# Redesigning a nanobody against a 2Fe-2S protein

The target was a 2Fe-2S iron-sulfur cluster binding domain-containing protein from Gammaproteobacteria.

Target sequence: MPEGASARFIGKGTTVNEEFVVRLARSGTAVTVPAGGSILYSLLTAGIEVPYACGVGICGACEQSVLSGTPEHRDFVLSEEEQAAGRVLICCAGSRTPELELDL

Starting nanobody, numbered sequentially: QVQLVESGGGLVQAGGSLRLSCAASGLTSGINITGWFRQAPGKEREFVAAIFTGGSEYYADSVKGRFTISRDNSKNTQYLQMNSLKPEDTAVYYCAAIRILDLFYYDLVLYWGQGTQVTVSS

A model of the two together, with the target as the first chain:
């Protein structure tokens, strides 16, 4: 919420995610996302290639599909309906569950 | 602290054009992204356009081809040229600036202007 000229902001959410695990359904790999960490950069650091561009939740290039678990959405792109359909922007999303399963 | 001041809003007929300006002042070093968001009554704030320090530009699908963002670094000012305006473009337009503290941890500071009204009549 803007108040005056500035506020610190982590996407649309204000909470730092706890550590969670991302499971990649197609490859069978699991990657740990540290507390406060980015799914995107955790995957890249583990050597997993994924598309991205802006890195801040405004372009949509990093979209993936969630198969299980509940993401914490922080992007400015996806509607509530699109989020309910399992779409997620991994550059900025966290998790409300200890694990997320992505269709990768 | 960063202050952002928008100008250039107003009333325009459909098919018309407006140019919004956003002047930044204060501790502006380290701002990585500047851009615009808009909010129509009863709706969530939505992304419109942004320009990165490196020059990359991003646009919402609803404005691609009609809106152009640009930046004059010598004046710490960015501009949104809005052409072919439609009634659905009616909203309060907010200038935004983003300082990236740590992208690895998605740690950003987002600054907002006070907003400028754009009204497009049919």
């Amino acid at each position: 919420m803007p108040e005056g000229a500035s506020a610190r902001f982590i996407g649309k959410g204000t909470t730092v995610n706890e550590e969670f695990v991302v499971r990649l359904a197609r490859s069978g790999t699991a990657v740990t996302v540290p507390a406060g960490g980015s799914i995107l950069y955790s995957l890249l650091t583990a050597g997993i290639e994924v598309p991205y561009a802006c890195g801040v939740g405004i372009c949509g290039a990093c979209e993936q599909s969630v198969l299980s678990g509940t993401p914490e959405h922080r992007d400015f792109v996806l509607s509530e309906e699109e989020q309910a359909a399992g779409r997620v922007l991994i550059c900025c999303a966290g998790s409300r569950t200890p694990e997320l399963e992505l269709d990768l | 602290q960063v202050q952002l001041v928008e100008s250039g809003g107003g009333l325009v007929q459909a098919g018309g054009s407006l140019r919004l300006s956003c002047a930044a002042s204060g501790l502006t070093s380290g701002i990585n992204i500047t851009g615009w968001f808009r909010q129509a009554p009863g709706k969530e704030r939505e992304f419109v356009a942004a320009i990165f320090t490196g020059g990359s530009e991003y646009y919402a699908d609803s404005v691609k081809g009609r809106f152009t963002i640009s930046r004059d670094n010598s004046k710490n000012t960015q501009y949104l040229q809005m052409n072919s305006l439609k009634p659905e473009d009616t909203a309060v337009y907010y200038c935004a600036a983003i300082r990236i503290l740590d992208l690895f941890y998605y740690d950003l500071v987002l600054y907002w202007g006070q907003g400028t009204q754009v009204t497009v009549s049919s």

All structures and binding changes here were predicted by computer, and none was measured.

## F104H and L110V

For this binder, F104H with L110V, both in CDR3, was predicted to help binding. Histidine kept phenylalanine's backbone hydrogen bond to target S38 and its contact with target Y41. Valine only grazed target A7 and F9, giving up leucine's backbone bond and packing there. The contacts didn't explain the gain, but the pair became the parent sequence.

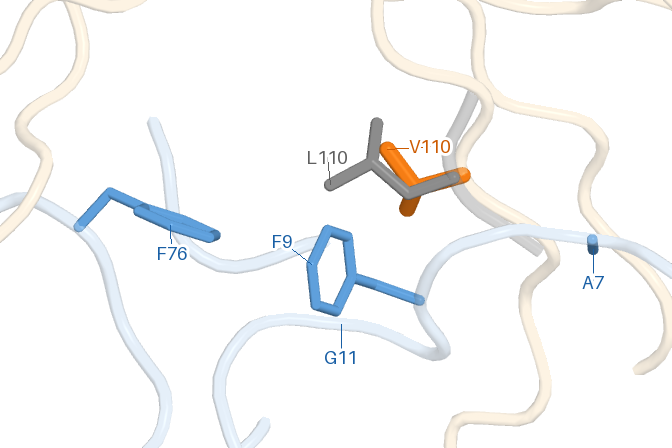
L110V near target A7 and F9, with the old side chain gray, the new one orange and target residues blue. The close-ups each come from a single predicted structure, whose polar contacts are dashed; the text counts only contacts that most of the models share.

## Y106N

Y106N, in CDR3, was likely an improvement. Tyrosine had leaned on target V56 and C92 and hydrogen-bonded to the V56 backbone. Asparagine instead met target F9 and bonded to the C91 backbone, while binder Y105 gained a backbone bond to target R8. A small polar side chain perhaps let the loop settle better. We kept it.

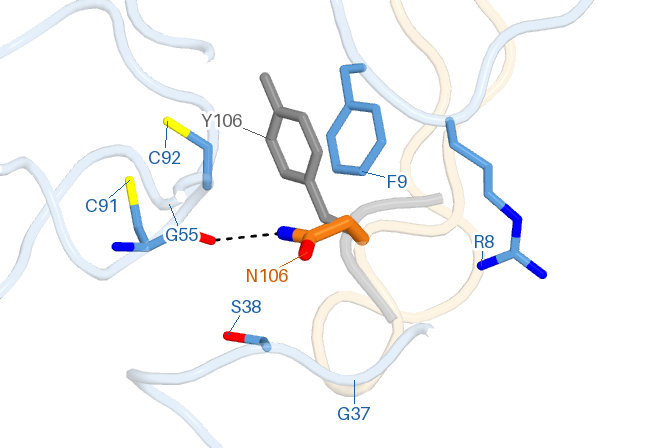
Y106N among target R8, F9, C91 and C92.

## L103E and N106D

Let's talk about L103E with N106D in CDR3. The pair was predicted to hurt binding badly. Leucine had rested on target Y41 and asparagine had bonded to the target C91 backbone, but this candidate found no reliable placement. Burying either new negative charge could be costly, and aspartate lacks asparagine's hydrogen-bond donor.

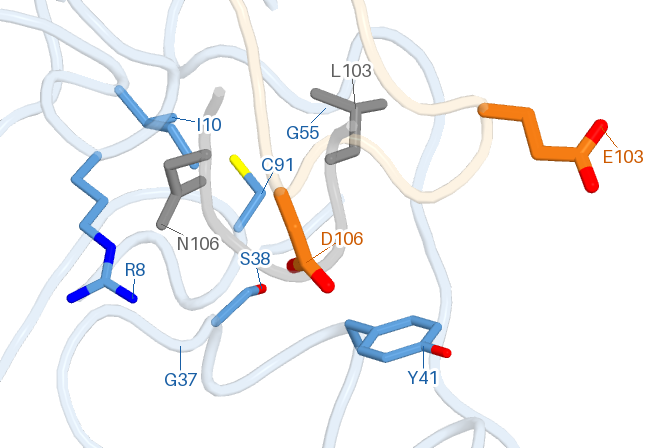
N106D and L103E with target R8, Y41 and C91.

## A50I

A50I, in the binder's CDR2, likely made a far poorer binder than the parent sequence. Alanine had just brushed target I58, and with isoleucine the complex could not be modelled confidently. There was probably too little room for a branched side chain.

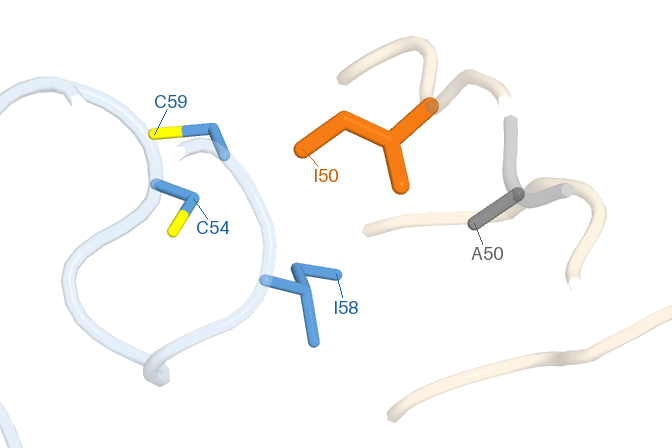
A50I near target C54, I58 and C59.

## H104Y and N106Y

With H104Y and N106Y applied to CDR3, predicted binding went down. Y104 made the same contacts as histidine. Y106 left target F9 and C91 for V56, R74 and C92, and binder Y105 lost its bond to target R8. That largely undid the earlier gains in contact, pointing toward position 106.

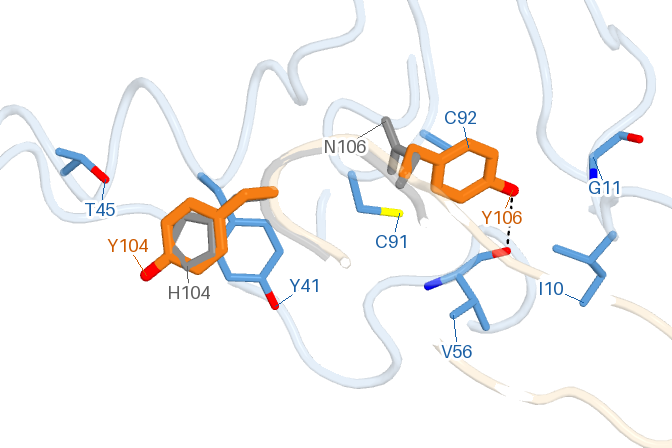
N106Y and H104Y with target Y41, V56 and C92.

## F52T and L103I

Modelled engagement of the target by the F52T, L103I variant persisted about unchanged. In CDR2, threonine gave up phenylalanine's packing against target C54 and I58. In CDR3, isoleucine held target Y41 and added G55. Losses and gains may have cancelled, and the parent sequence stayed.

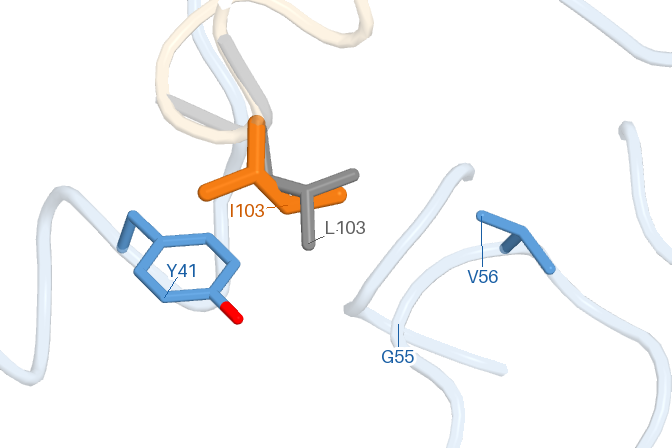
L103I beside target Y41, G55 and V56.

## I98P

For this binder, I98P in CDR3 was predicted to hinder binding severely. Isoleucine had lain against target I10, whereas proline left no dependable model of the complex. Proline restricts the backbone and removes its amide hydrogen, so it may have distorted the base of the loop.

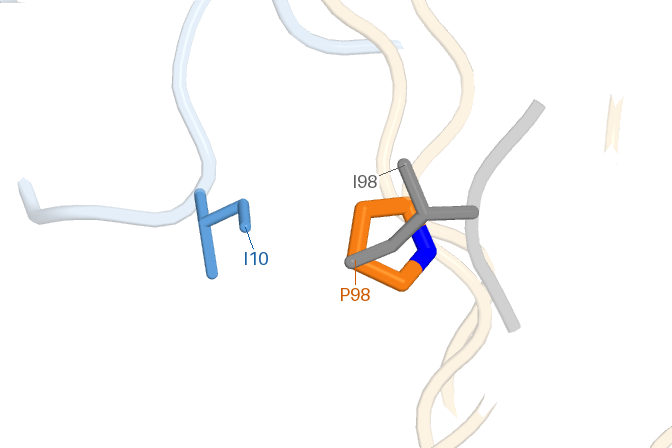
I98P near target I10, with the variant laid onto the earlier design's pose.

## L103W and Y111M

L103W with Y111M, both in CDR3, was likely a wash. Tryptophan extended leucine's contact with target Y41 to G55 and V56, but binder L108 lost V56. Neither residue at 111 touched the target consistently. Extra bulk seemed only to redistribute the packing, so we kept the parent sequence.

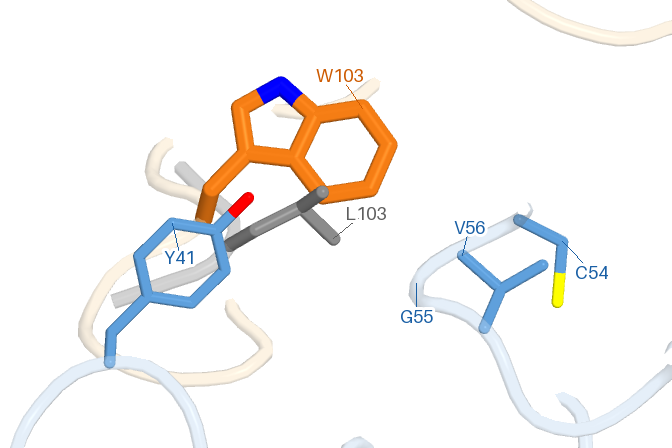
L103W with target Y41, G55 and V56.

## F52N and N106D

Let's talk about F52N in CDR2 with N106D in CDR3. They were predicted to hurt binding greatly. F52 had covered target C54 and I58, and N106 had met target F9 and C91; now no convincing pose emerged. Since polar threonine had been tolerated at 52, suspicion fell on aspartate, though it was never tested alone.

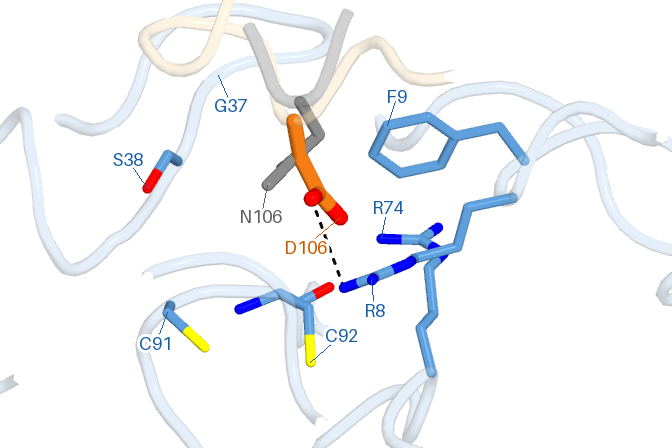
N106D among target R8, F9 and C91.

## I98L and Y105V

I98L and Y105V in CDR3 likely made a poorer binder than the parent sequence. Leucine still reached target I10. Valine kept the backbone bond to target R8 but lost tyrosine's coverage of P34, G36 and G37. Glycines expose backbone that a flat ring can lie against, which may explain the drop. Binder N106 and L108 also lost contacts.

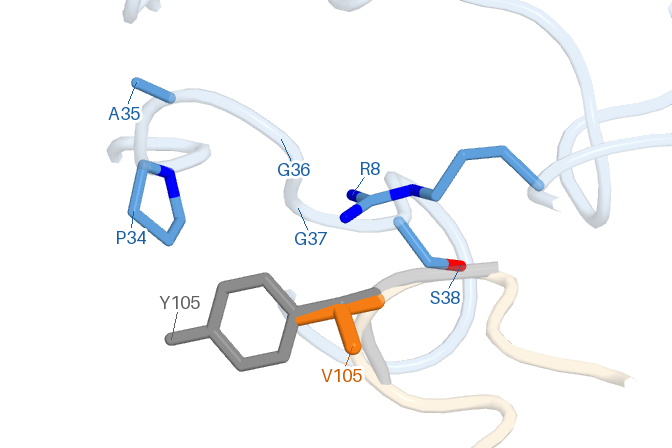
Y105V beside target R8, P34, G36 and G37.

## L108N, V109I and V110I

With L108N, V109I and V110I applied to CDR3, predicted binding stayed roughly flat. Asparagine traded leucine's packing on target R8 and V56 for hydrogen bonds to the F9 backbone. Position 109 remained peripheral, and the backbone bond at 110 moved from target A5 to A7. The loop apparently found an equally good arrangement, which we did not adopt.

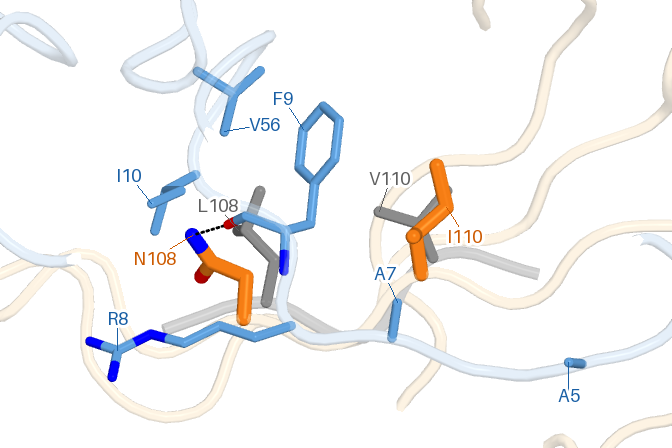
L108N and V110I along target A5, A7, F9 and V56.

## F52M and L103P

Modelled engagement of the target by the F52M, L103P variant intensified. Methionine in CDR2 kept target C54 but released target I58. Proline in CDR3 still met target Y41, and binder I100 gained target V56. Proline may have steadied a useful bend, although neither substitution was tested separately. This became the parent sequence.

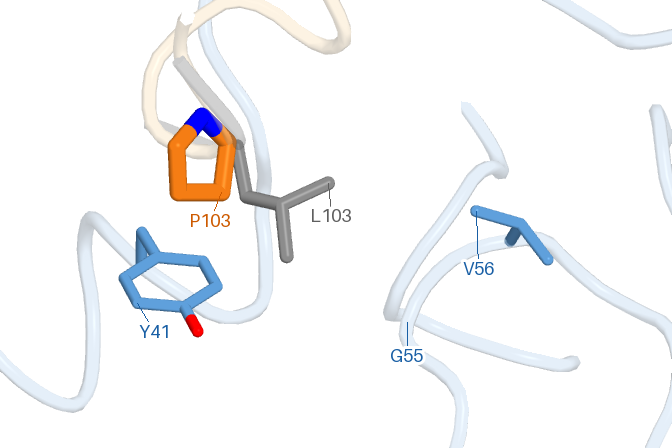
L103P near target Y41, G55 and V56.

## I100T and N106Y

For this binder, I100T with N106Y in CDR3 was predicted to hinder binding sharply. The smaller, polar threonine lost target V56. Tyrosine touched target F9 and C92 but lacked asparagine's bond to C91. Binder H104 also left target Y41, and binder L108 lost its backbone bond to target A7, suggesting a wider disturbance.

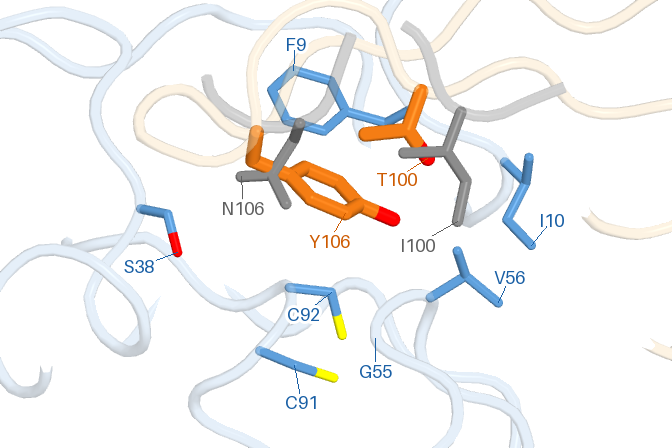
N106Y and I100T with target F9, V56, C91 and C92.

## Y58I, D107R and V109S

Y58I, D107R and V109S together were likely an improvement. In CDR2, isoleucine kept tyrosine's contact with target C59 and added the target's own I58, a natural hydrophobic match. In CDR3, aspartate had only grazed target A7, whereas arginine lay against target R8 despite their like charges. Serine gave up valine's contact with target G4. No single substitution could take the credit, and we carried all three forward.

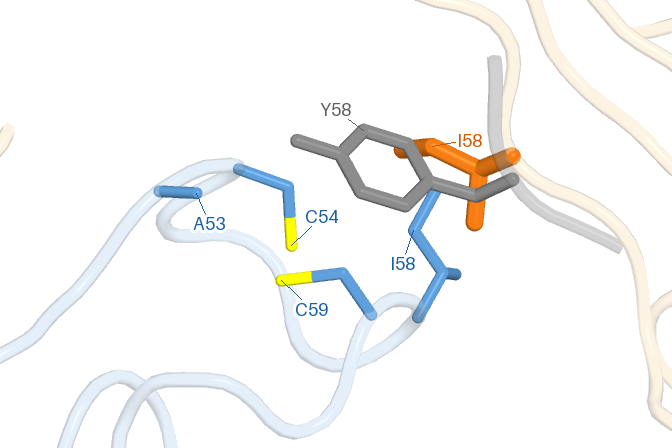
Y58I with target C54, I58 and C59.

## I98L, P103Y and L108V

Let's talk about I98L, P103Y and L108V in CDR3. They were predicted to hurt binding substantially. L98 shifted from target I10 to V56, while Y103 stayed on target Y41. V108 kept the backbone bond to target A7 but lost leucine's packing against R8, F9 and V56. Valine was plausibly too short, though losing proline could also have mattered.

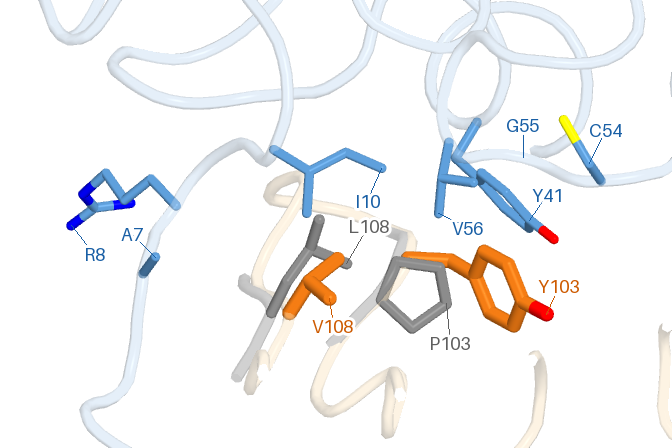
L108V and P103Y with target A7, R8, Y41 and V56.

## A50V and S109R

A50V and S109R likely made a far poorer binder than the parent sequence. In CDR3, arginine replaced serine's glancing contacts with hydrogen bonds to target G4 and S6. In CDR2, valine pressed on target I58, which binder I58 then lost. As with A50I, crowding seemed plausible, and the new bonds did not rescue the candidate.

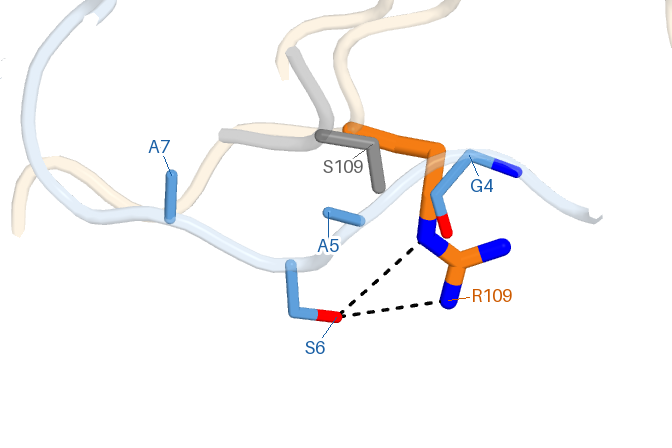
S109R beside target G4, A5 and S6.

## I58L and H104P

With I58L in CDR2 and H104P in CDR3 applied, predicted binding fell steeply. Leucine preserved contact with target I58 and C59. Proline, which cannot donate a backbone hydrogen bond, lost the link to target S38 and scarcely reached Y41. Binder Y105 also came off target P34, G36 and G37, making proline the likelier cause.

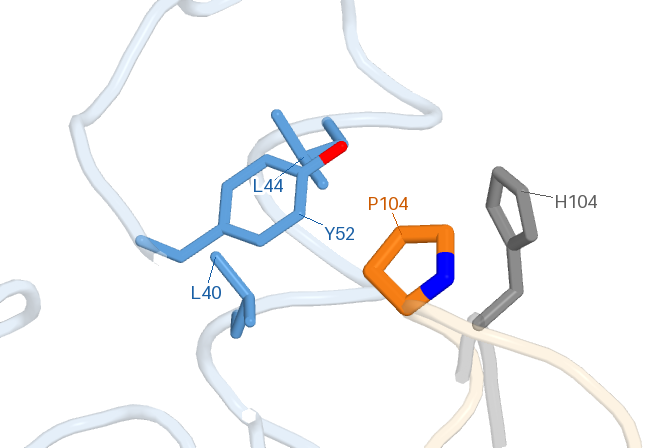
H104P near target L40, L44 and Y52, with the old binder laid onto the new pose.

## I33L, N106F and V110L

Modelled engagement of the target by the I33L, N106F, V110L variant waned dramatically. In CDR1, leucine moved from target V56 to I58. In CDR3, phenylalanine added target I10, C91 and C92 to asparagine's F9 contact, while L110 lost valine's backbone bond to target A5. Binder F37 and I98 both lost target I10, perhaps displaced by the new ring.

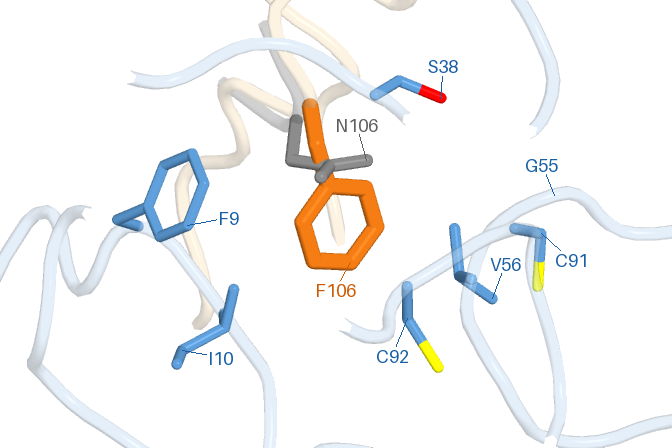
N106F among target F9, I10, C91 and C92.

## H104L and N106V

For this binder, H104L with N106V in CDR3 was predicted to hinder binding heavily. Leucine retained histidine's contacts with target S38 and Y41, and valine kept target F9 and added S38. The contacts did not explain the loss, although both positions had given up polar side chains.

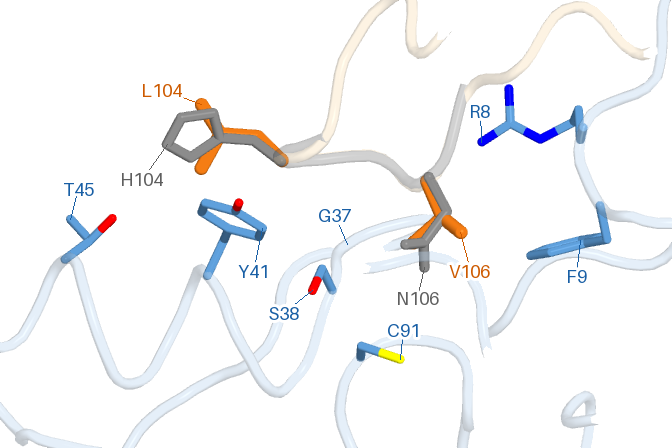
N106V and H104L with target F9, S38 and Y41.

## What this target wants from a binder

The best design carried F52M, Y58I, L103P, F104H, Y106N, D107R, V109S and L110V. Its modelled interface was confident, and it was predicted to bind far better than the starting nanobody.

Final sequence: QVQLVESGGGLVQAGGSLRLSCAASGLTSGINITGWFRQAPGKEREFVAAIMTGGSEIYADSVKGRFTISRDNSKNTQYLQMNSLKPEDTAVYYCAAIRILDPHYNRLSVYWGQGTQVTVSS

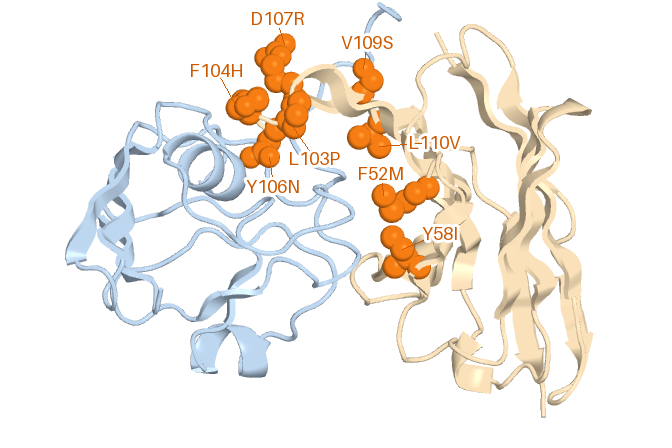
The final complex, with the target pale blue, the binder pale orange and side chains that differ from the start as orange spheres.

The predictions favored a CDR3 anchored through its backbone, with binder positions 104, 105, 108 and 110 bonding to target S38, R8, A7 and A5. The preferred side chains were proline and histidine at 103 and 104 against target Y41, an aromatic ring at 105 over target P34, G36 and G37, and asparagine at 106 beside target F9.

They also favored hydrophobic support, with binder I33, I100 and L108 on target V56, I98 on target I10, and M52 and I58 on the target's C54, I58 and C59 patch. Framework F37 and F47 covered target F76, and framework E44 formed a salt bridge with target K12, though none of these three was varied.

The predictions argued against enlarging binder A50, placing proline at 98 or 104, shortening Y105, and putting an acidic, aromatic or branched hydrophobic residue at 106. Most of that evidence came from combined substitutions; only Y106N, A50I and I98P were tested alone.